Scientist: The target is NADH dehydrogenase, possibly just one domain of it.

Target sequence: MNLEPVGKIIDKHQCKRTALISILHDIQDRYHHLPKEALKKVASRLQMDPNDIYGVATFYKSFSLIPKGKHSITLCLGTACHVRGGQNILRELTKCLGIGPGQTTKDKQFSLNAVNCLGVCAIGPVMLVDGKFYGEMNPVKTKRMMEKLDTNRSGVRS

Starting minibinder: SFEELKELIENAKDEESVEKIKEMVDDMLERLLDRNLSSEQKRRIYALMAALHEFTRRFEAAEDGDDDAEEALEEAKEKLVKQLEKVYDFFNQ

The two are predicted to dock like this:
């Protein structure tokens, strides 16, 4: 794992202890979780007790110490989206990714989740990919989108 | 004083006032972090840091015209004031 960005994030915040929360958010935005080695570097650079930083990282629900996939995919399976073919989209996602809801791919490139409603059912079936809504999804669009994201991966798929 | 900082937070309207609030809270936090602190004291300080972070982000979102951002900003102001009061009470006893 390349941790060079962690040093740059800390420098951006002028190595200030009072910026701890902001530093952790920037790290999580970059790595999609809080890597243990990144937290050690933060503790060293800010001259803080690593246990205090672990305490912060585990207390706030916005932080995760567990690696998640580089790309986050959330499918709406609420009643309106279900009627409009959400299950067919789920089957295509499972086929393309080799995982079910609540799982992350072996190569750590994709995490898949399912929820009851994303609040935009009128344009369903709806999928949330890396924070962006995509409506009127179907299996063909789903496959095409997964293939496009796959071409941007670093390294070889397992 | 707490009352002066509370009024600044409640009336925050532009980047200059937000930066002044950040500077005042950061200065206070740096002085507190230099002390020998219990676990409870540290937790209070980190809660204040988290509230300041959220206030700053909600202020930026409200400037961008986000539909829900104005209500979220007012909630973040209230939470920041509450956490600040707890820190002030704790360290002025």
């Amino acid at each position: 794992m390349n941790l060079e960005p962690v040093g740059k994030i800390i420098d951006k915040h002028q190595c200030k202890r009072t910026a701890l929360i902001s530093i952790l958010h920037d790290i999580q935005d970059r790595y999609h979780h809080l890597p243990k080695e990144a937290l050690k570097k933060v503790a060293s650079r800010l001259q803080m007790d690593p246990n205090d930083i672990y305490g912060v990282a585990t207390f706030y629900k916005s932080f995760s110490l567990i690696p998640k996939g580089k790309h986050s995919i959330t499918l709406c399976l609420g009643t309106a989206c279900h009627v409009r073919g959400g299950q067919n989209i789920l089957r295509e996602l499972t086929k393309c990714l080799g995982i079910g809801p609540g799982q992350t791919t072996k190569d750590k490139q994709f995490s898949l989740n399912a929820v009851n409603c994303l609040g935009v059912c009128a344009i369903g079936p709806v999928m949330l990919v890396d924070g962006k809504f995509y409506g009127e999804m179907n299996p063909v669009k789903t496959k095409r989108m997964m293939e496009k994201l796959d071409t941007n991966r670093s390294g070889v798929r397992s | 004083s707490f009352e002066e900082l509370k009024e600044l937070i409640e009336n925050a309207k532009d980047e200059e006032s937000v930066e002044k609030i950040k500077e005042m809270v950061d200065d206070m936090l740096e002085r507190l972090l230099d002390r020998n602190l219990s676990s409870e004291q540290k937790r209070r300080i980190y809660a204040l840091m988290a509230a300041l972070h959220e206030f700053t982000r909600r202020f930026e979102a409200a400037e961008d015209g986000d539909d829900d951002a104005e209500e979220a900003l007012e909630e973040a102001k209230e939470k920041l004031v509450k956490q600040l009061e707890k820190v002030y009470d704790f360290f002025n006893q």

The structures are computed rather than measured, so every effect on binding is a prediction.

The first candidate is A69N. How does it fare?

Colleague: It ranks better and becomes the current lead. A69, on binder helix 4, makes no lasting contact. Asparagine adds a polar amide, hydrogen-bonds to the backbone of target F133, and rests against K132 and F133. Binder R58 and D68 also gain hydrogen bonds, to the target backbone at G131 and G135, suggesting that this whole region settles more closely.

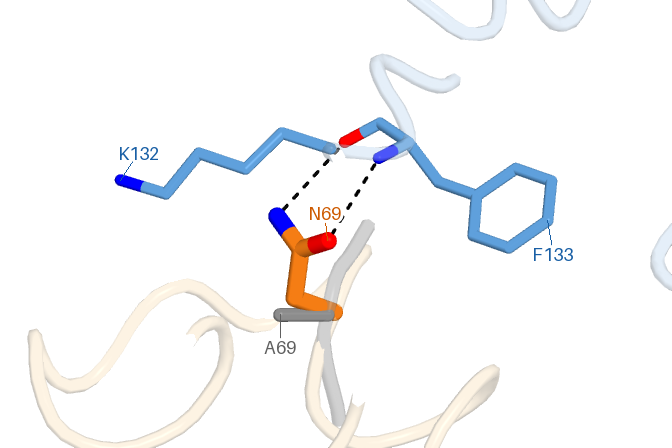
A69N near target K132 and F133, with the old binder laid onto the new pose, the old side chain gray, the new one orange and target residues blue. Throughout, dashed lines are the polar contacts of just the one model drawn; the text follows the consensus of the predictions, so the two can differ.

Scientist: What about A50H/D68V?

Colleague: It ranks about the same, so neither edit is kept. On binder helix 3, histidine touches target Y60 just as alanine does. D68 lies against target I123, Y134 and G135 and hydrogen-bonds to the G135 backbone, whereas valine trades all that for a nonpolar contact with F133.

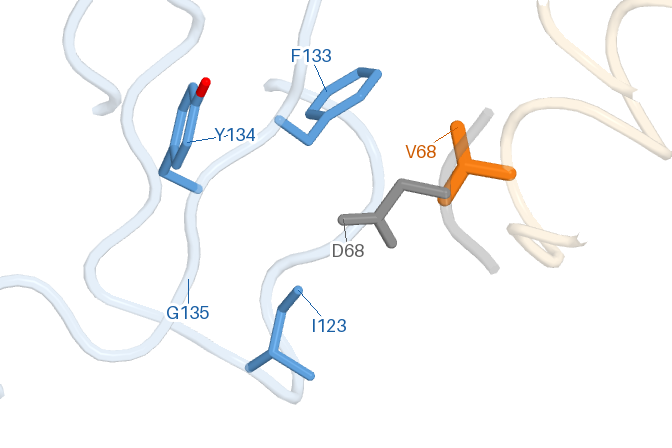
D68V with target I123, F133, Y134 and G135.

Scientist: And K42L/M49F/D68Y?

Colleague: That is far less likely to bind, by the model. On helix 3, leucine cannot keep K42's salt bridge to target D52, while phenylalanine retains M49's contacts with target T18 and I21. Tyrosine swaps D68's contacts for target F133. Binder Y46 shifts away from D52, and binder H53 and R58 lose hydrogen bonds. Bulkier side chains may unsettle the fit, but no single edit can be blamed.

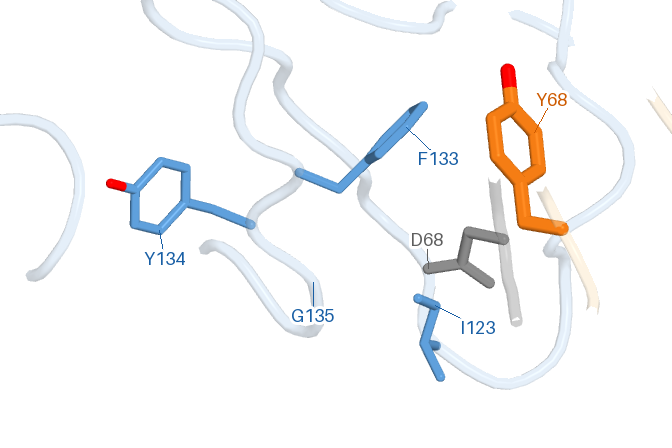
D68Y beside target I123, F133, Y134 and G135.

Scientist: How does E30S/A47N/D64E compare?

Colleague: Predicted binding is essentially unchanged, and the current lead stays. On helix 2, the short serine gives up E30's salt bridge to target R17. On helix 3, E64 loses the one D64 makes with target K132, while N47 adds a hydrogen bond to target Y60. Gains may offset losses, or these salt bridges may contribute little.

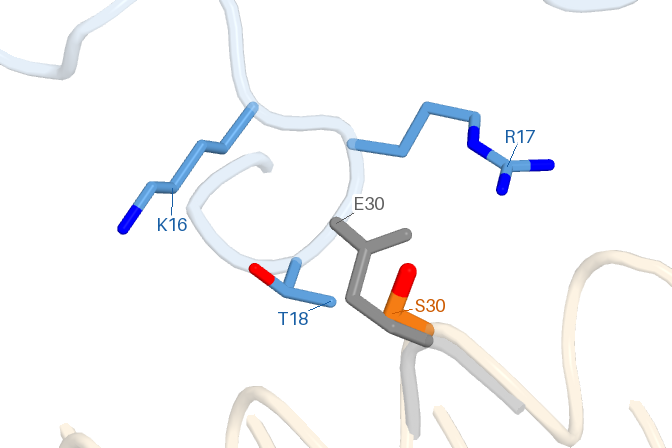
E30S near target K16, R17 and T18.

Scientist: What happens with L29A/M49S?

Colleague: It ranks far worse, and the model cannot place the binder reliably. L29, on helix 2, covers target T18, and M49 covers T18 and I21. Shrinking both probably strips away the nonpolar surface that fits this patch.

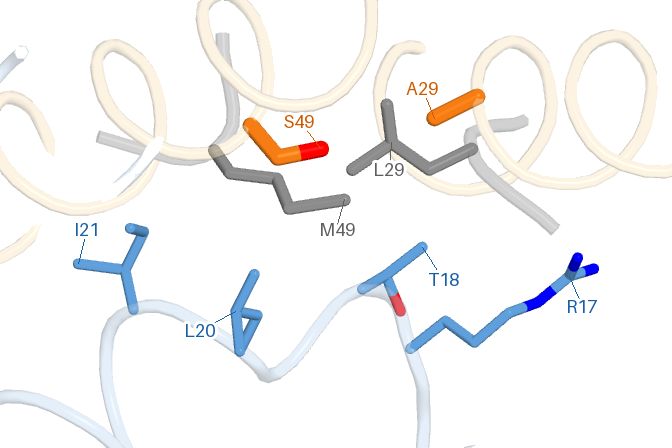
M49S and L29A with target R17, T18, L20 and I21.

Scientist: Next is E30W/M49A/H53Q.

Colleague: Binding is predicted to weaken greatly, with no dependable docking. The edits remove E30's charge pairing with target R17, M49's reach to T18 and I21, and the H53 ring that lies against target I21, S22 and H25 from helix 3. Since a candidate with serine at binder position 30 holds its rank, I suspect the other losses or tryptophan's bulk.

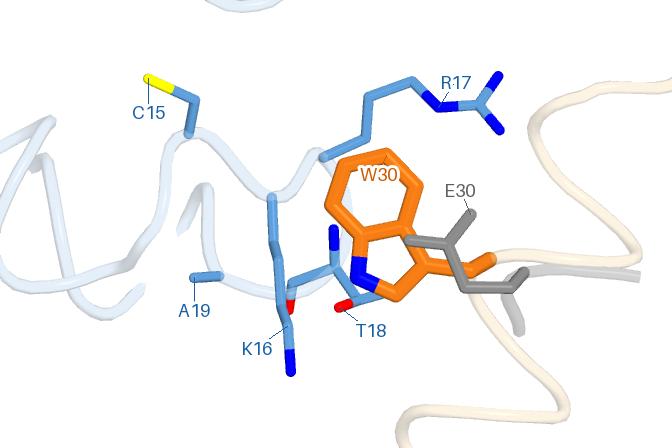
E30W near target C15 through A19, with the variant laid onto the earlier design's pose.

Scientist: What does K42F/A50R do?

Colleague: By the model, it is much less likely to bind, and its placement is uncertain. Phenylalanine removes the positive charge facing target D52, and arginine puts a long, charged chain where A50 meets target Y60. Either could be responsible.

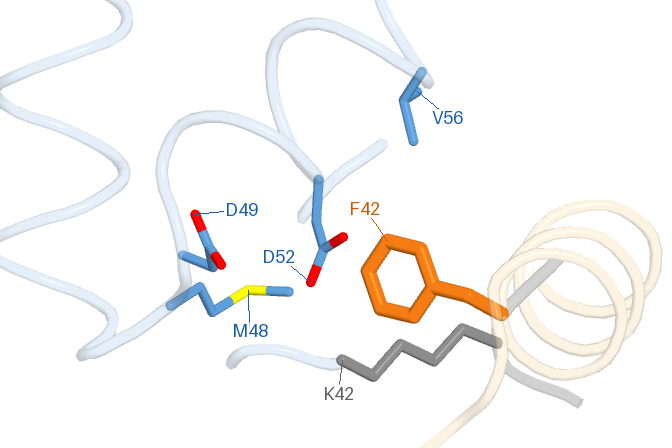
K42F with target M48, D49, D52 and V56.

Scientist: And E7R alone?

Colleague: The ranking holds level, so it isn't carried forward. This position is on binder helix 1, and neither side chain engages the target, which probably explains why reversing the charge matters so little.

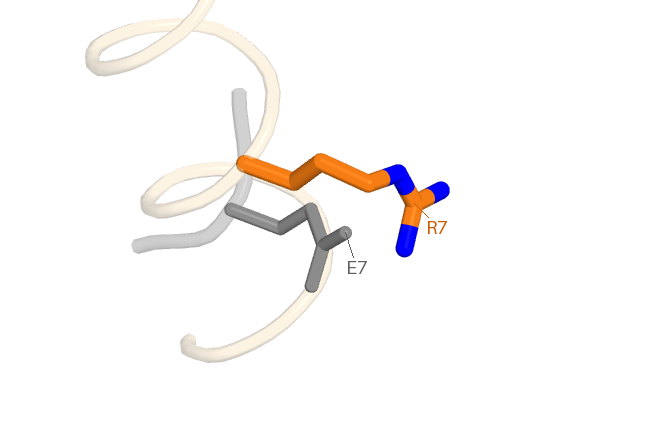
E7R, with no target residue close enough to be drawn.

Scientist: How about K42E/Y46Q/A47D?

Colleague: It ranks far worse, and no convincing arrangement emerges. In the current lead, Y46 on helix 3 nestles among target L20, M48, D52 and V56, a largely nonpolar patch that glutamine would probably fill poorly. E42 would set a negative charge against D52, and D47 adds another where the binder's backbone hydrogen-bonds to target Y60.

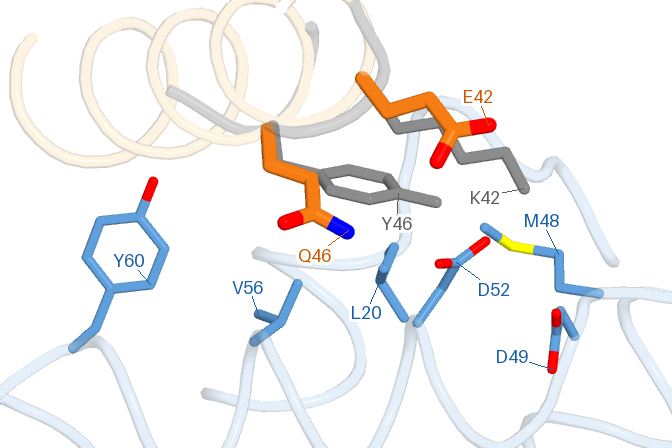
Y46Q and K42E near target L20, M48, D49, D52, V56 and Y60, with the variant laid onto the earlier design's pose.

Scientist: What comes of D34G/Y46R/R58Q?

Colleague: A large weakening of binding is predicted, again without a trustworthy pose. Glycine removes D34's salt bridge to target R17 and may loosen helix 2. Arginine brings charge into Y46's greasy niche, and glutamine replaces R58, which reaches from helix 3 to target F133 and the G131 backbone. Several parts of the interface change at once, so their effects can't be separated.

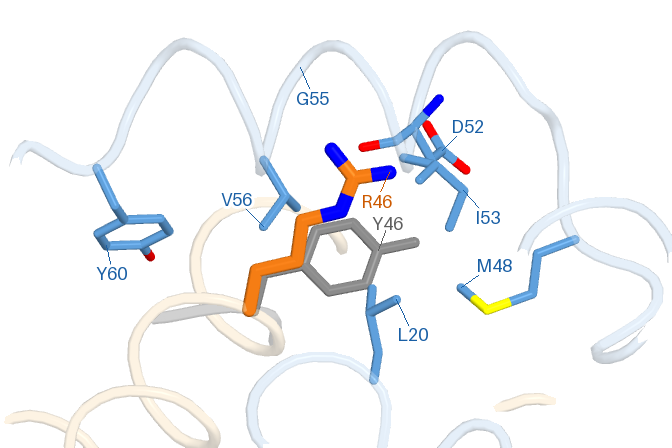
Y46R near target L20, M48, D52, I53, G55, V56 and Y60, with the variant laid onto the earlier design's pose.

Scientist: And E30D/L33E/E75K?

Colleague: It ranks far worse. On helix 2, E33 forms a salt bridge with target R17, but L33's backbone hydrogen bond to that arginine disappears, as do the salt bridges from binder positions 30 and 34. On helix 4, K75 only grazes target G119, where E75 touches V120. Binder Y46 also loses target M48 and D52. One new charge pair apparently cannot make up for the rest.

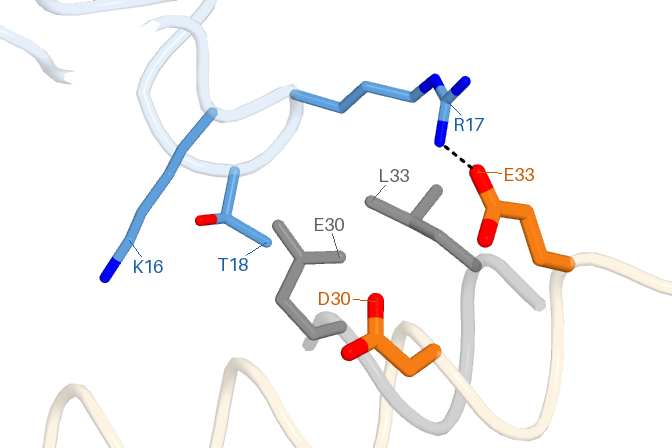
L33E and E30D beside target K16, R17 and T18.

Scientist: What is the prediction for A50H/H53Y/A61N?

Colleague: It is predicted to strengthen binding, and all three edits enter the current lead. H50 reaches target I21 as well as Y60. Y53 keeps a ring against target I21, S22 and H25, though without the hydrogen bond to S22. Further along helix 3, A61 only brushes the target, but N61 leans on target K132 and hydrogen-bonds to the G131 backbone, a bond binder R58 gives up. Fuller packing may explain the gain, which belongs to the combination.

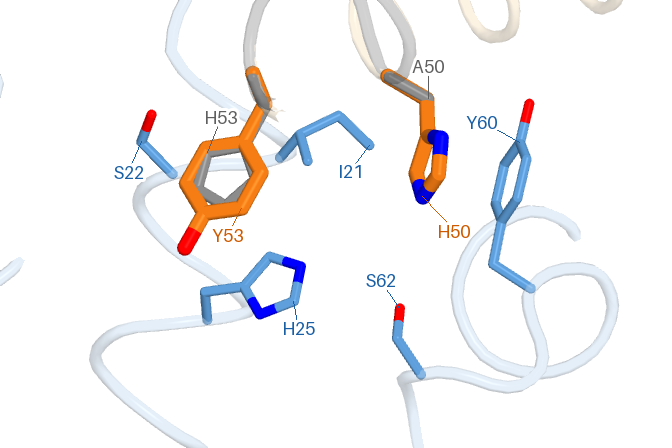
H53Y and A50H with target I21, S22, H25, Y60 and S62.

Scientist: Does E71K change anything?

Colleague: It ranks about level and isn't kept. Both glutamate and lysine touch target I123 from helix 4, presumably through their carbon chains, so the charge at the tip seems unimportant.

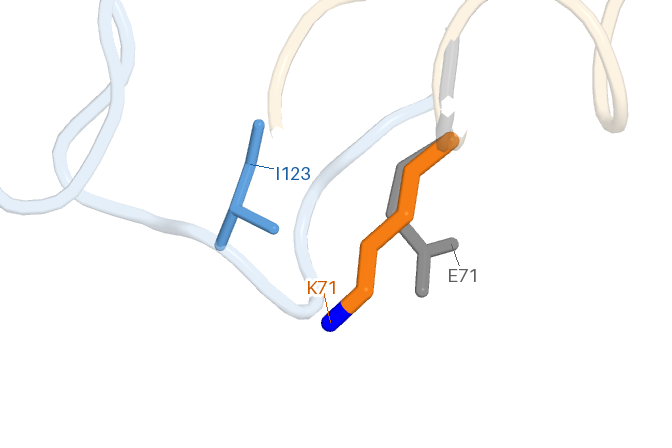
E71K next to target I123.

Scientist: How does E30K/L33M/R58L do?

Colleague: It is less likely to bind, by the model. K30 weakens the contact with target T18 and puts a positive charge near target R17. M33 preserves leucine's R17 contacts and adds T18, and L58 still touches target F133. However, binder N69 loses its hold on F133, and binder Y46 loses the hydrogen bond it makes to target D52 in the current lead. The cost may lie partly away from the edited positions.

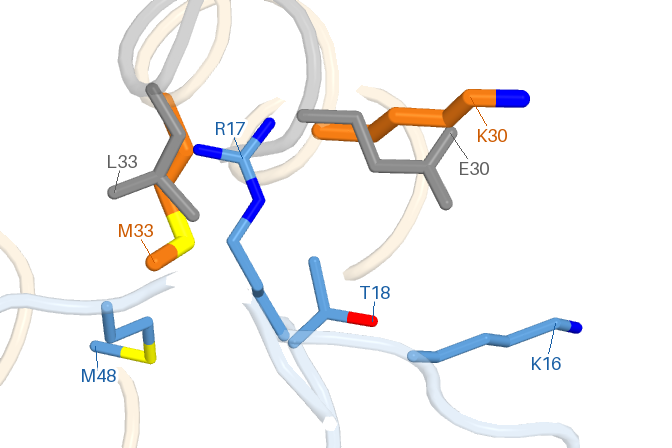
L33M and E30K near target K16, R17, T18 and M48.

Scientist: What about D67K/D68V?

Colleague: That ranks better, and both edits join the current lead. On helix 4, D67 has no stable partner, whereas lysine reaches target I123. V68 gives up aspartate's backbone hydrogen bond but settles among target V120, I123, V126, F133, Y134 and G135, a mostly hydrophobic surface that suits it. Binder D64 also regains its salt bridge to target K132. The earlier candidate containing D68V shows no gain, so valine's fit may depend on K67 or the other edits now present.

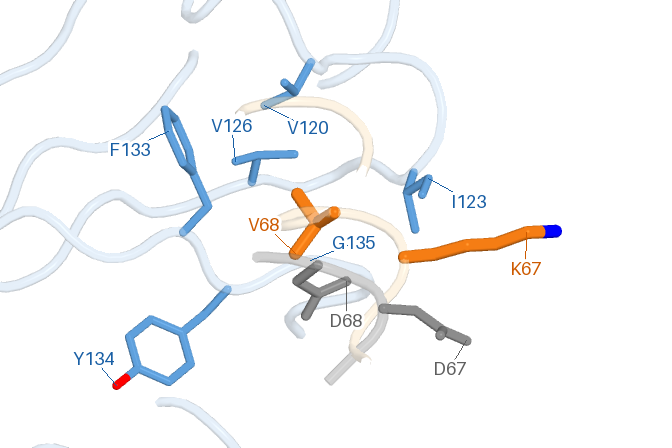
D68V and D67K with target V120, I123, V126, F133, Y134 and G135.

Scientist: And E19A/Y46F?

Colleague: Predicted binding stays about the same, so the current lead stands. Binder position 19, on helix 2, stays clear of the target either way. Phenylalanine loses tyrosine's hydrogen bond to target D52 but keeps its contacts with L20, M48, D52 and V56, suggesting the ring matters more than the hydroxyl.

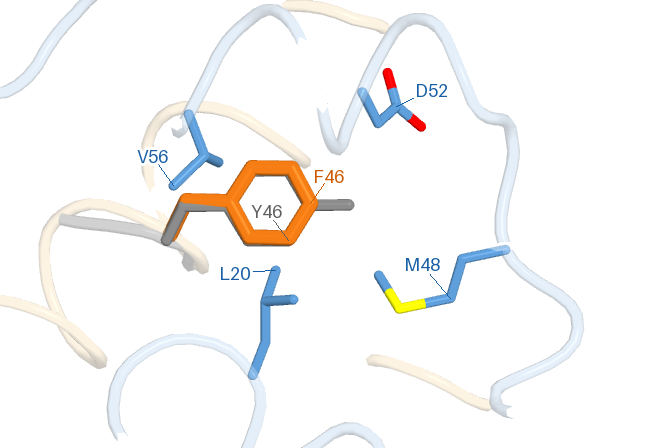
Y46F among target L20, M48, D52 and V56.

Scientist: Which design is best overall?

Colleague: The one carrying A50H/H53Y/A61N/D67K/D68V/A69N. It ranks far better than the start, and its modeled interface is confident.

Final sequence: SFEELKELIENAKDEESVEKIKEMVDDMLERLLDRNLSSEQKRRIYALMHALYEFTRRFENAEDGDKVNEEALEEAKEKLVKQLEKVYDFFNQ

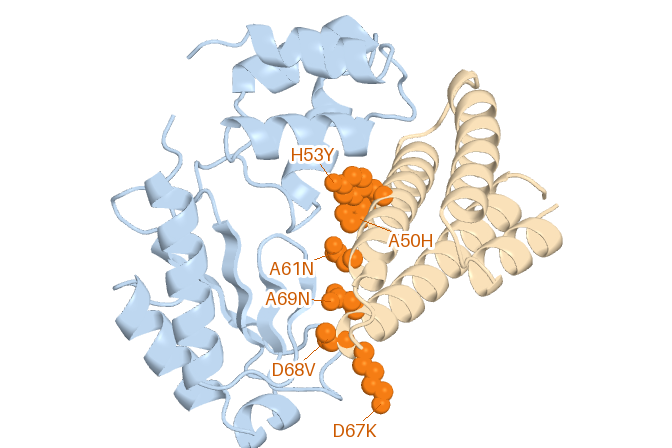
The whole final complex, with the target pale blue, the binder pale orange and side chains that differ from the start as orange spheres.

Scientist: So what does this target want from a binder?

Colleague: On binder helix 3, the predictions favor an aromatic ring at 46 against target L20, M48 and V56, with lysine at 42 pairing with target D52. They also favor methionine at 49 and rings at 50 and 53, covering target T18, I21, S22, H25 and Y60. On helix 2, L33 and D34 hold target R17.

Around the target's K132 and F133, they favor binder asparagines at 61 and 69 that hydrogen-bond to its backbone, supported by R58 and D64. Alongside them, a compact hydrophobic side chain at 68, with lysine at 67, suits the surface around target I123.

The predictions discourage shrinking binder 29 and 49, replacing the ring at 46 with a polar or charged chain, removing the positive charge at 42, and placing an acid at 33. Those warnings come from combined edits, so each is tentative on its own.